A binder for this helix-turn-helix protein from Bacillales faces a mixed chemical problem. The site is mostly helical, and its greasy leucines and isoleucines lie among charged side chains of both signs. A partner has to cover the hydrocarbon while leaving the charges either exposed to water or paired with something polar.

The target sequence: MDLRFGRCRLPEHLNRLKMSQSEFAIRLGVSKSMVSQYMTGEKKFSLLKAKIAADILGIHIEDLYEWVLFKNGKR

The starting binder, a 118-residue nanobody: QVQLQESGGGLVQPGGSLRLSCAASGSTSSINMMGWYRQVPGKERELVATITRYGITGFADSARGRFTISRGNAKNTVYLQMNNLKPEDTAVYYCWSWTARGGSTDTWGQGTQVTVSS

This is the structural model for those sequences.
């Protein structure tokens, strides 16, 4: 079994909180373009940024992503 | 509940400095983040600066490089140091706290007026 990142769940959390990407970017200390890259999966949160993001969003770190299990050798 | 009390606003000339203070009381252990918003009459409040409970800061572009945000020794007080003030910084400044527990809640202070005028 191989654990992989699934879809970034940032869009759902921002929608739930009615928080704009611009406001989230300020709170996280990154550019708005970086937030967009997190949302598309172009970039992954580092562990430190994930902790800060989770604190901002009121979630656990693991709630930033879907998580996918793949069977070894078959995918 | 959390209560917020601001102080430190006033009238300054362009290029001057002010330090705003905000003291939090009540259920402060649940606060995830504190910061400052500002509002010009007829416009929506805009986020100026934030600080997490871990001391990580964030700033709007309009504040970056001119403003700093910090916590006091008791961790229930935050300060906004505003330097090189410009007329466009004139607004009511609101202290703000963010609690993620139980469905996430904003708490707001009463506001303190900052006026930058020559």
């Amino acid at each position: 079994m191989d654990l992989r990142f699934g879809r970034c769940r940032l869009p759902e959390h921002l929608n739930r909180l009615k928080m704009s990407q611009s406001e989230f970017a300020i709170r996280l200390g990154v550019s708005k373009s970086m937030v967009s890259q997190y949302m598309t999966g172009e970039k992954k949160f580092s562990l430190l940024k994930a902790k800060i993001a989770a604190d901002i969003l009121g979630i656990h770190i693991e709630d930033l992503y879907e998580w996918v299990l793949f069977k070894n050798g078959k995918r | 509940q959390v209560q917020l009390q601001e102080s430190g606003g006033g009238l300054v000339q362009p290029g001057g400095s002010l330090r705003l203070s905000c003291a939090a009381s009540g259920s402060t252990s649940s606060i995830n983040m504190m910061g400052w918003y500002r509002q010009v009459p007829g416009k929506e409040r805009e986020l100026v600066a934030t600080i997490t409970r871990y001391g990580i800061t964030g700033f709007a572009d309009s504040a970056r490089g001119r403003f700093t945000i910090s916590r006091g020794n008791a961790k229930n007080t935050v300060y906004l140091q505003m330097n090189n003030l410009k007329p466009e910084d004139t607004a009511v400044y609101y202290c703000w706290s963010w609690t993620a527990r139980g469905g996430s809640t904003d708490t707001w202070g009463q506001g303190t007026q900052v006026t930058v005028s020559s």

Nothing here has been assayed, and every structure and effect on binding is a model's prediction. Residues are numbered sequentially along each chain, without an antibody numbering scheme.

At the start, Met33 in the binder's CDR1 loop rests on target Arg27 and Ile56. In CDR2, Arg53 forms a salt bridge with target Asp55, Tyr54 lies against target Lys51, and the binder's own Ile56 meets target Ile52. In CDR3, Trp96 leans on target Arg27, while Trp98 covers target Leu17 and hydrogen-bonds to the backbone of target Ile56. From the framework, Tyr37 hydrogen-bonds to target Glu23 and Arg27, and Leu47 sits against target Glu23 and Ile26.

A script chooses the changes and applies them to the best design so far, called the parent.

## Trial 1: Tyr54→Phe/Trp96→Tyr

Binder Tyr54, against target Lys51, loses its hydroxyl, and Trp96, on target Arg27, gets a smaller ring. The predicted effect on binding, relative to the parent, is to reduce it.

The model cannot place this variant reliably, so its contacts are unknown. Tyrosine may cover the arginine less well than tryptophan's broad face does, but the two changes are not separated here.

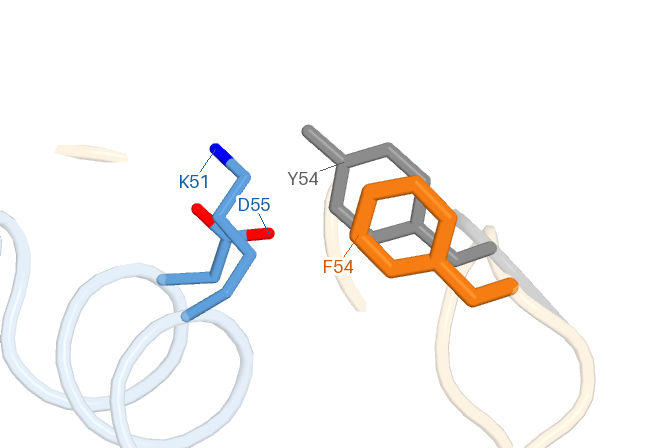
Tyr54→Phe beside target Lys51 and Asp55, with the old side chain gray, the new one orange and target residues blue. Throughout, dashed lines are the polar contacts of just the one model drawn; the text follows the consensus of the predictions, so the two can differ.

## Trial 2: Tyr54→His/Trp98→Val

A smaller, more polar ring replaces the tyrosine on target Lys51. Valine replaces the tryptophan that touches target Leu17 and bonds to the target's backbone. With these changes, the binder is predicted to hold the target less firmly.

No dependable structure emerges. Valine has neither tryptophan's reach nor its ring NH, so it could forfeit both interactions, though histidine may also contribute.

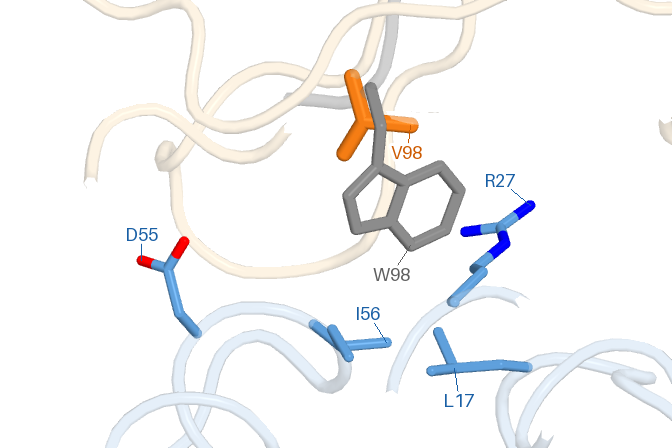
Trp98→Val laid onto the parent's pose, with target Leu17, Arg27, Asp55 and Ile56.

## Trial 3: Met33→Tyr/Gly58→Glu

Binder Met33 lies on target Arg27 and Ile56, while Gly58 in CDR2 only grazes target Ile26. Both grow larger. By the model's reckoning, the variant is a weaker binder than the parent.

Its placement is uncertain. A rigid ring may not fit where flexible methionine does, and glutamate adds bulk and charge where there was no side chain.

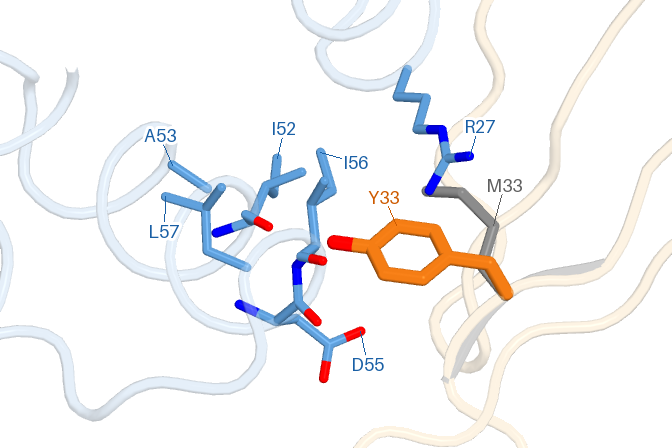
Met33→Tyr laid onto the parent's pose, among target residues including Arg27, Ile52 and Ile56.

## Trial 4: Tyr54→Leu/Thr57→Arg

Leucine replaces the ring on target Lys51, and arginine replaces a CDR2 threonine that brushes target Gly29. The double change compromises predicted affinity for the target.

There are no trustworthy new contacts to inspect. Losing a flat surface against the lysine is one possible cost, and accommodating a long, charged arginine is another.

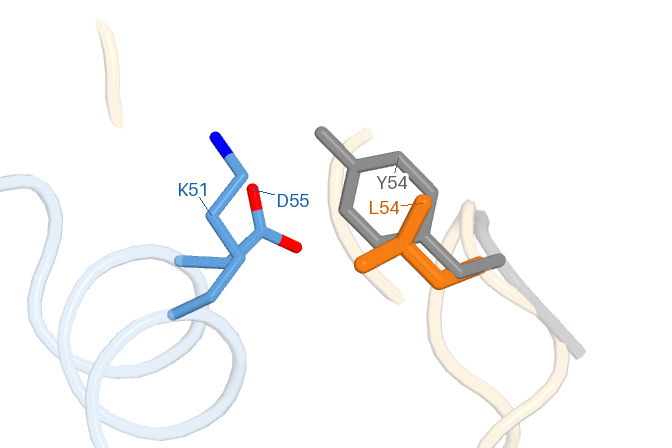
Tyr54→Leu laid onto the parent's pose, beside target Lys51 and Asp55.

## Trial 5: Tyr54→Lys/Phe59→Val

The tyrosine on target Lys51 becomes a lysine itself, and CDR2's Phe59, in faint contact with target Ile26, shrinks. This renders the modelled binder less potent at binding the target.

The model settles on no clear arrangement. Repulsion between the two lysines is plausible, as is a cost from removing either ring. The starting design remains the parent.

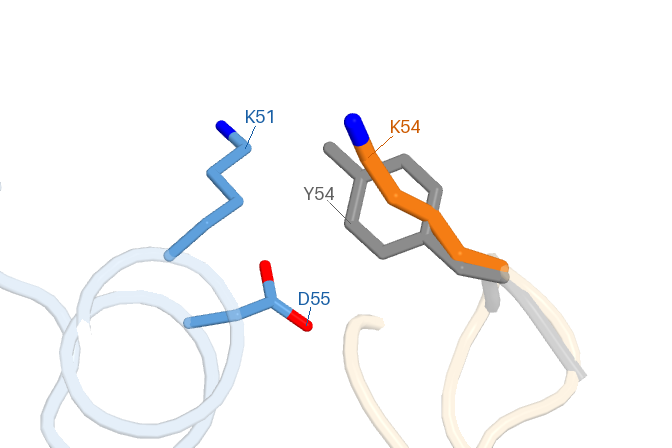
Tyr54→Lys laid onto the parent's pose, beside target Lys51 and Asp55.

## Trial 6: Asn32→Ser/Tyr54→Phe

Asn32 in CDR1, which just reaches target Asp55, is shortened, and the ring on target Lys51 again loses its hydroxyl. What this variant does to predicted binding is improve it, and it becomes the parent.

Ser32 still only skims target Asp55, but Phe54 now lies against both Lys51 and Asp55 of the target. The ring may settle closer without its hydroxyl. Phe54 also appeared in the weaker variant of trial 1, so the accompanying change matters, and neither can take sole credit here.

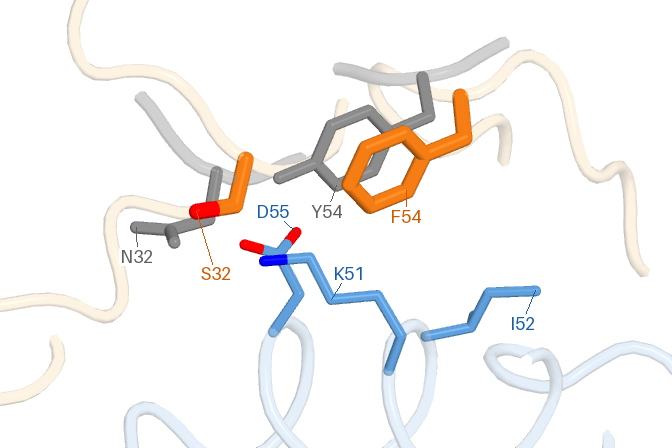
Tyr54→Phe and Asn32→Ser, with target Lys51, Ile52 and Asp55.

## Trial 7: Trp98→Arg/Ala100→Gly

Both changes fall in CDR3. Trp98 covers target Leu17 and bonds to the backbone of target Ile56, while Ala100 lightly touches the target from Asp55 to Gly58. With this pair, the binder is expected to hold the target far less firmly.

No reliable complex is found. Arginine can donate hydrogen bonds but is probably a poor cover for leucine, and glycine may loosen the loop.

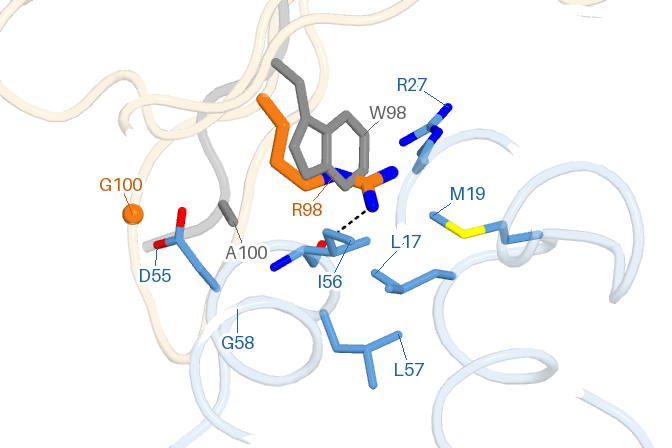
Trp98→Arg and Ala100→Gly, with target residues including Leu17, Met19, Ile56 and Leu57.

## Trial 8: Phe59→Ile/Trp98→Gly

Binder Phe59, at the edge of target Ile26, becomes isoleucine. Trp98 loses the whole side chain that meets target Leu17 and Ile56. By the model's reckoning, this is a far weaker binder than the parent.

Its contacts cannot be assigned. Valine, arginine and glycine at 98 have now all appeared in weaker variants, which suggests that the tryptophan matters, although each came with a second change.

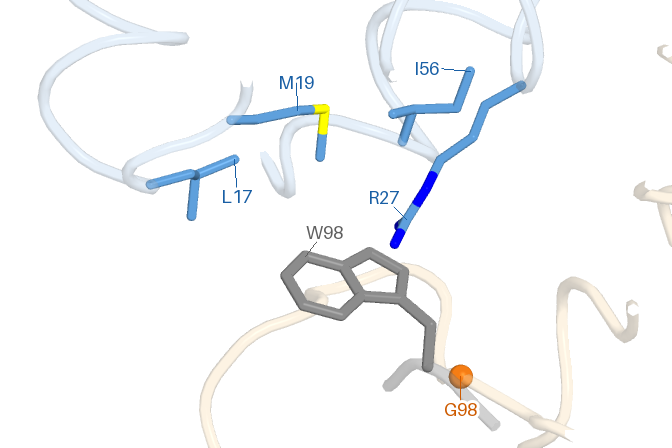
Trp98→Gly, with target Leu17, Met19, Arg27 and Ile56.

## Trial 9: Ser32→Asp/Phe54→Leu

Binder Ser32, marginally touching target Asp55, becomes acidic, and leucine replaces the ring on target Lys51 and Asp55. The pair severely compromises computed affinity.

The binding geometry is unresolved, but an aspartate near target Asp55 would invite repulsion. Leucine at 54 also accompanies a loss for the second time, consistent with a preference for a flat ring.

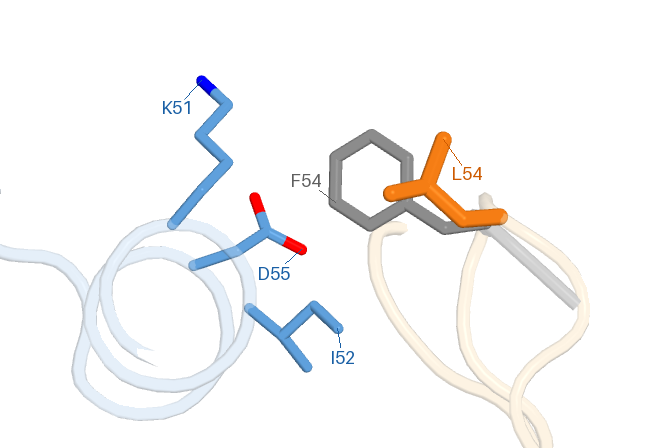
Phe54→Leu laid onto the parent's pose, with target Lys51, Ile52 and Asp55.

## Trial 10: Phe54→Gly/Gly58→Arg

CDR2 gives up its ring on target Lys51 and Asp55, and gains an arginine where glycine skirts target Ile26 and Gly29. The changes render the binder far less potent at binding the target in the prediction.

The model offers no firm placement. Deleting the ring presumably removes useful packing, and arginine may crowd the target's surface.

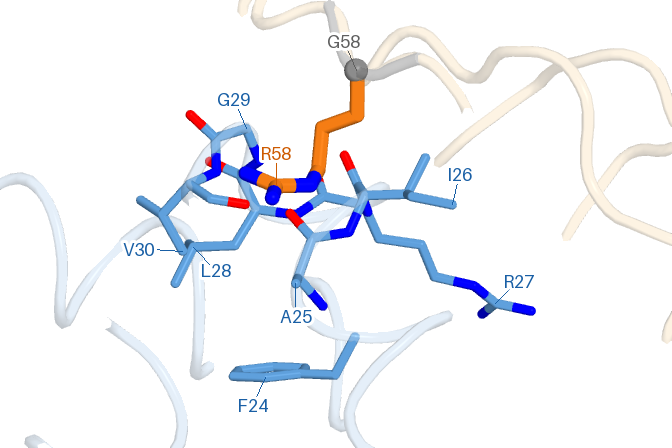
Gly58→Arg laid onto the parent's pose, beside the target stretch from Phe24 to Val30.

## Trial 11: Gly58→Leu/Phe59→Trp

Two CDR2 neighbours get bigger. Both lightly touch target Ile26, and Gly58 also brushes target Gly29. The modelled effect on binding is to reduce it sharply.

Again the contacts are unknown. Acidic, basic and now greasy replacements for binder Gly58 all occur in weaker variants. That hints at a need for glycine's small size or backbone freedom, though none was tested alone.

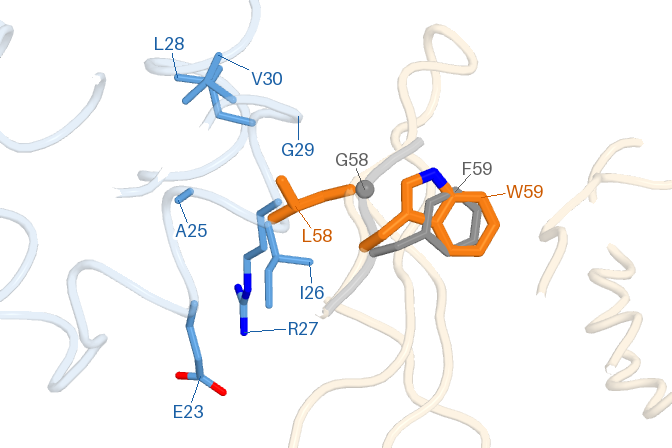
Gly58→Leu and Phe59→Trp laid onto the parent's pose, near target residues including Glu23, Ile26 and Gly29.

## Trial 12: Met33→Leu/Arg53→Tyr

Branched leucine replaces the methionine on target Arg27 and Ile56, and tyrosine replaces the arginine paired with target Asp55. With these changes, the binder is predicted to grip the target much less firmly.

No convincing structure results. Tyrosine cannot form the salt bridge, which makes it a natural suspect, but leucine's shape may also fit poorly.

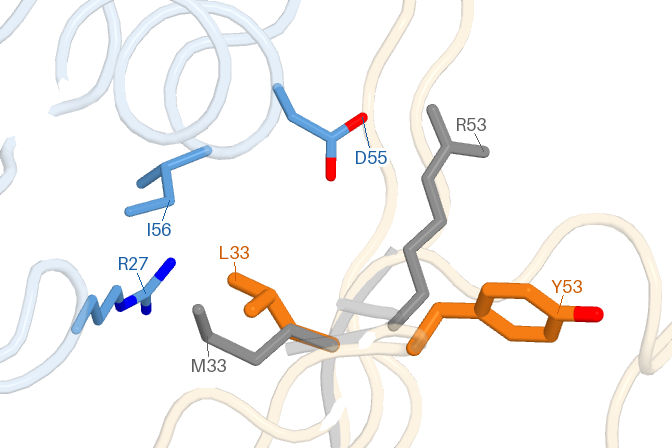
Met33→Leu and Arg53→Tyr laid onto the parent's pose, with target Arg27, Asp55 and Ile56.

## Trial 13: Thr52→Asn/Ile56→Thr

In CDR2, Thr52 makes glancing contact with target Arg27 and Ile52, and binder Ile56 presses against target Ile52. By the model's reckoning, the variant is a stronger binder than the parent, and both changes carry forward.

Asn52 only grazes target Ile52, and Thr56 lightly touches target Leu28 and Ile52. These contacts do not explain the gain.

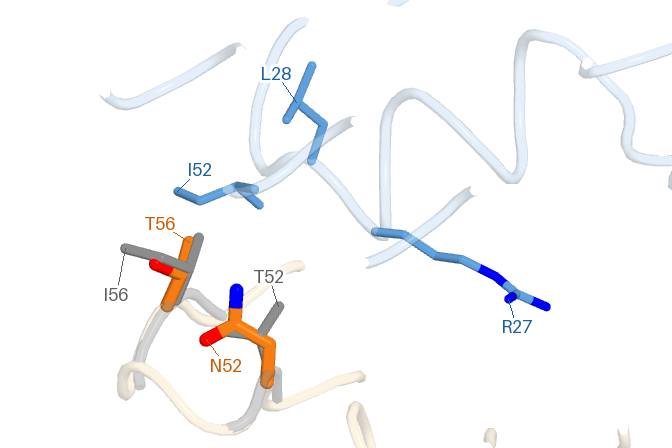
Ile56→Thr and Thr52→Asn, with target Arg27, Leu28 and Ile52.

## Trial 14: Thr56→Ile/Trp96→Glu

Binder Thr56, just touching target Leu28 and Ile52, reverts to isoleucine, and an acid replaces the tryptophan on target Arg27. The combination compromises predicted affinity, so the parent stays.

Ile56 regains its packing against target Ile52, Glu96 forms a salt bridge with target Arg27, and binder Leu47 also meets that arginine. However, Phe54 loses its packing against target Asp55, and Trp98 its packing against target Leu17. A new charge pair may not repay the cost of shedding water and unsettling contacts elsewhere. The reversion could also undo the previous gain.

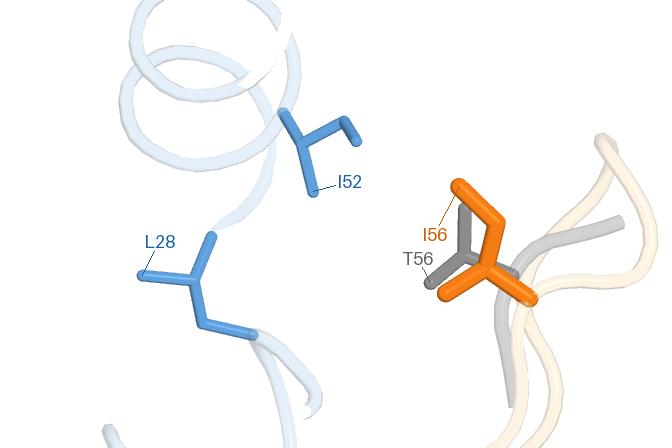
Thr56→Ile, with target Leu28 and Ile52.

## Trial 15: Met33→Gln/Asn52→Thr

The methionine on target Arg27 and Ile56 becomes an amide of similar length. Binder Asn52, brushing target Ile52, returns to threonine. This renders the modelled binder more potent at binding the target, and the variant becomes the parent.

Gln33 still lies against target Arg27 and adds a hydrogen bond to its backbone. Thr52 skims target Arg27, Ile52 and Ile56. Elsewhere, Ser32 closes onto target Asp55 and Phe54 onto target Ile52, while Leu47 loses its packing against target Glu23. Glutamine plausibly keeps methionine's slim fit while satisfying a backbone polar group, though its effect is not isolated.

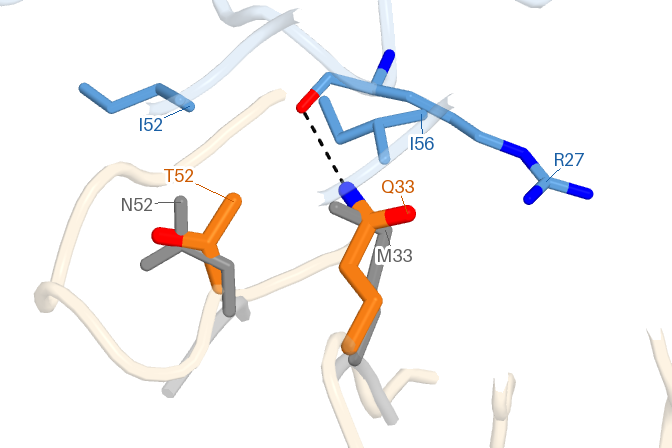
Met33→Gln and Asn52→Thr, with target Arg27, Ile52 and Ile56.

## Trial 16: Ser32→Pro/Asp106→Ser

Proline replaces the CDR1 serine resting on target Asp55, and serine replaces a CDR3 aspartate at the fringe of target Arg27. The predicted effect on binding is to improve it, and both changes are kept.

Pro32 touches target Asp55 only lightly, and Ser106 has no consistent target contact, but binder Ala100 now sits against target Leu57. The changed residues' own contacts do not account for the gain, which may come indirectly from loop shape or stiffness.

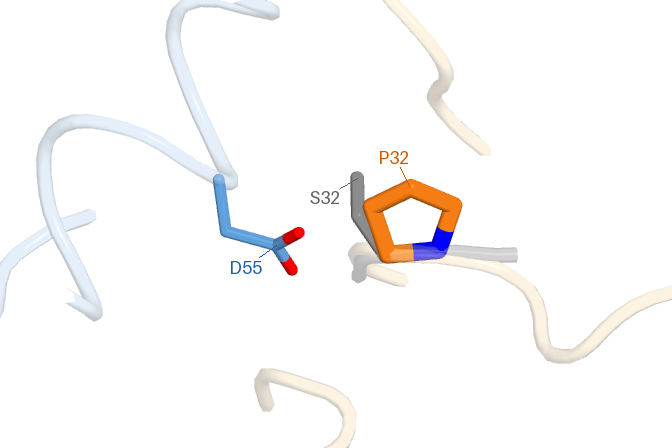
Ser32→Pro beside target Asp55.

## The resulting design

The best design overall comes from trial 16: QVQLQESGGGLVQPGGSLRLSCAASGSTSSIPQMGWYRQVPGKERELVATITRFGTTGFADSARGRFTISRGNAKNTVYLQMNNLKPEDTAVYYCWSWTARGGSTSTWGQGTQVTVSS

It carries Asn32→Pro/Met33→Gln/Tyr54→Phe/Ile56→Thr/Asp106→Ser. Its predicted binding is far better than that of the starting design, and the model is confident about the interface.

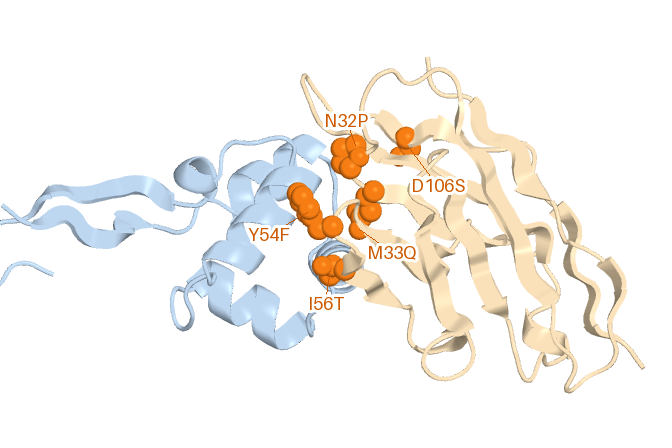
The whole final complex, with the target pale blue, the binder pale orange and the side chains that differ from the start as orange spheres.

## What this target wants

The predictions favor broad rings supported by well-placed polar groups. In the final model, binder Trp98 covers target Leu17, Met19 and Arg27 and bonds to the backbone of target Ile56. Trp96 lies on target Arg27, and Phe54 spans target Lys51, Ile52 and Asp55. Charged residues here thus serve as packing surfaces as well as polar partners.

Among polar groups, the predictions favor Arg53 paired with target Asp55, Tyr37 bonded to target Glu23, and an unbranched Gln33, which in the final model bonds to both the backbone and side chain of target Arg27. Smaller side chains complete the fit: Leu47 on target Ile26, Thr52 on target Ile56, and Ala100 on target Leu17 and Leu57. The binder's Pro32, Thr56 and Ser106 accompany gains despite making little contact.

Because every trial paired two changes, the warnings are inferences. The predictions argue against replacing either interface tryptophan or Arg53, putting anything but a six-membered aromatic ring at binder position 54, and disturbing binder Gly58 or Phe59. They also discourage an acid at binder position 32, near target Asp55, and trading the ring on target Arg27 for a salt bridge.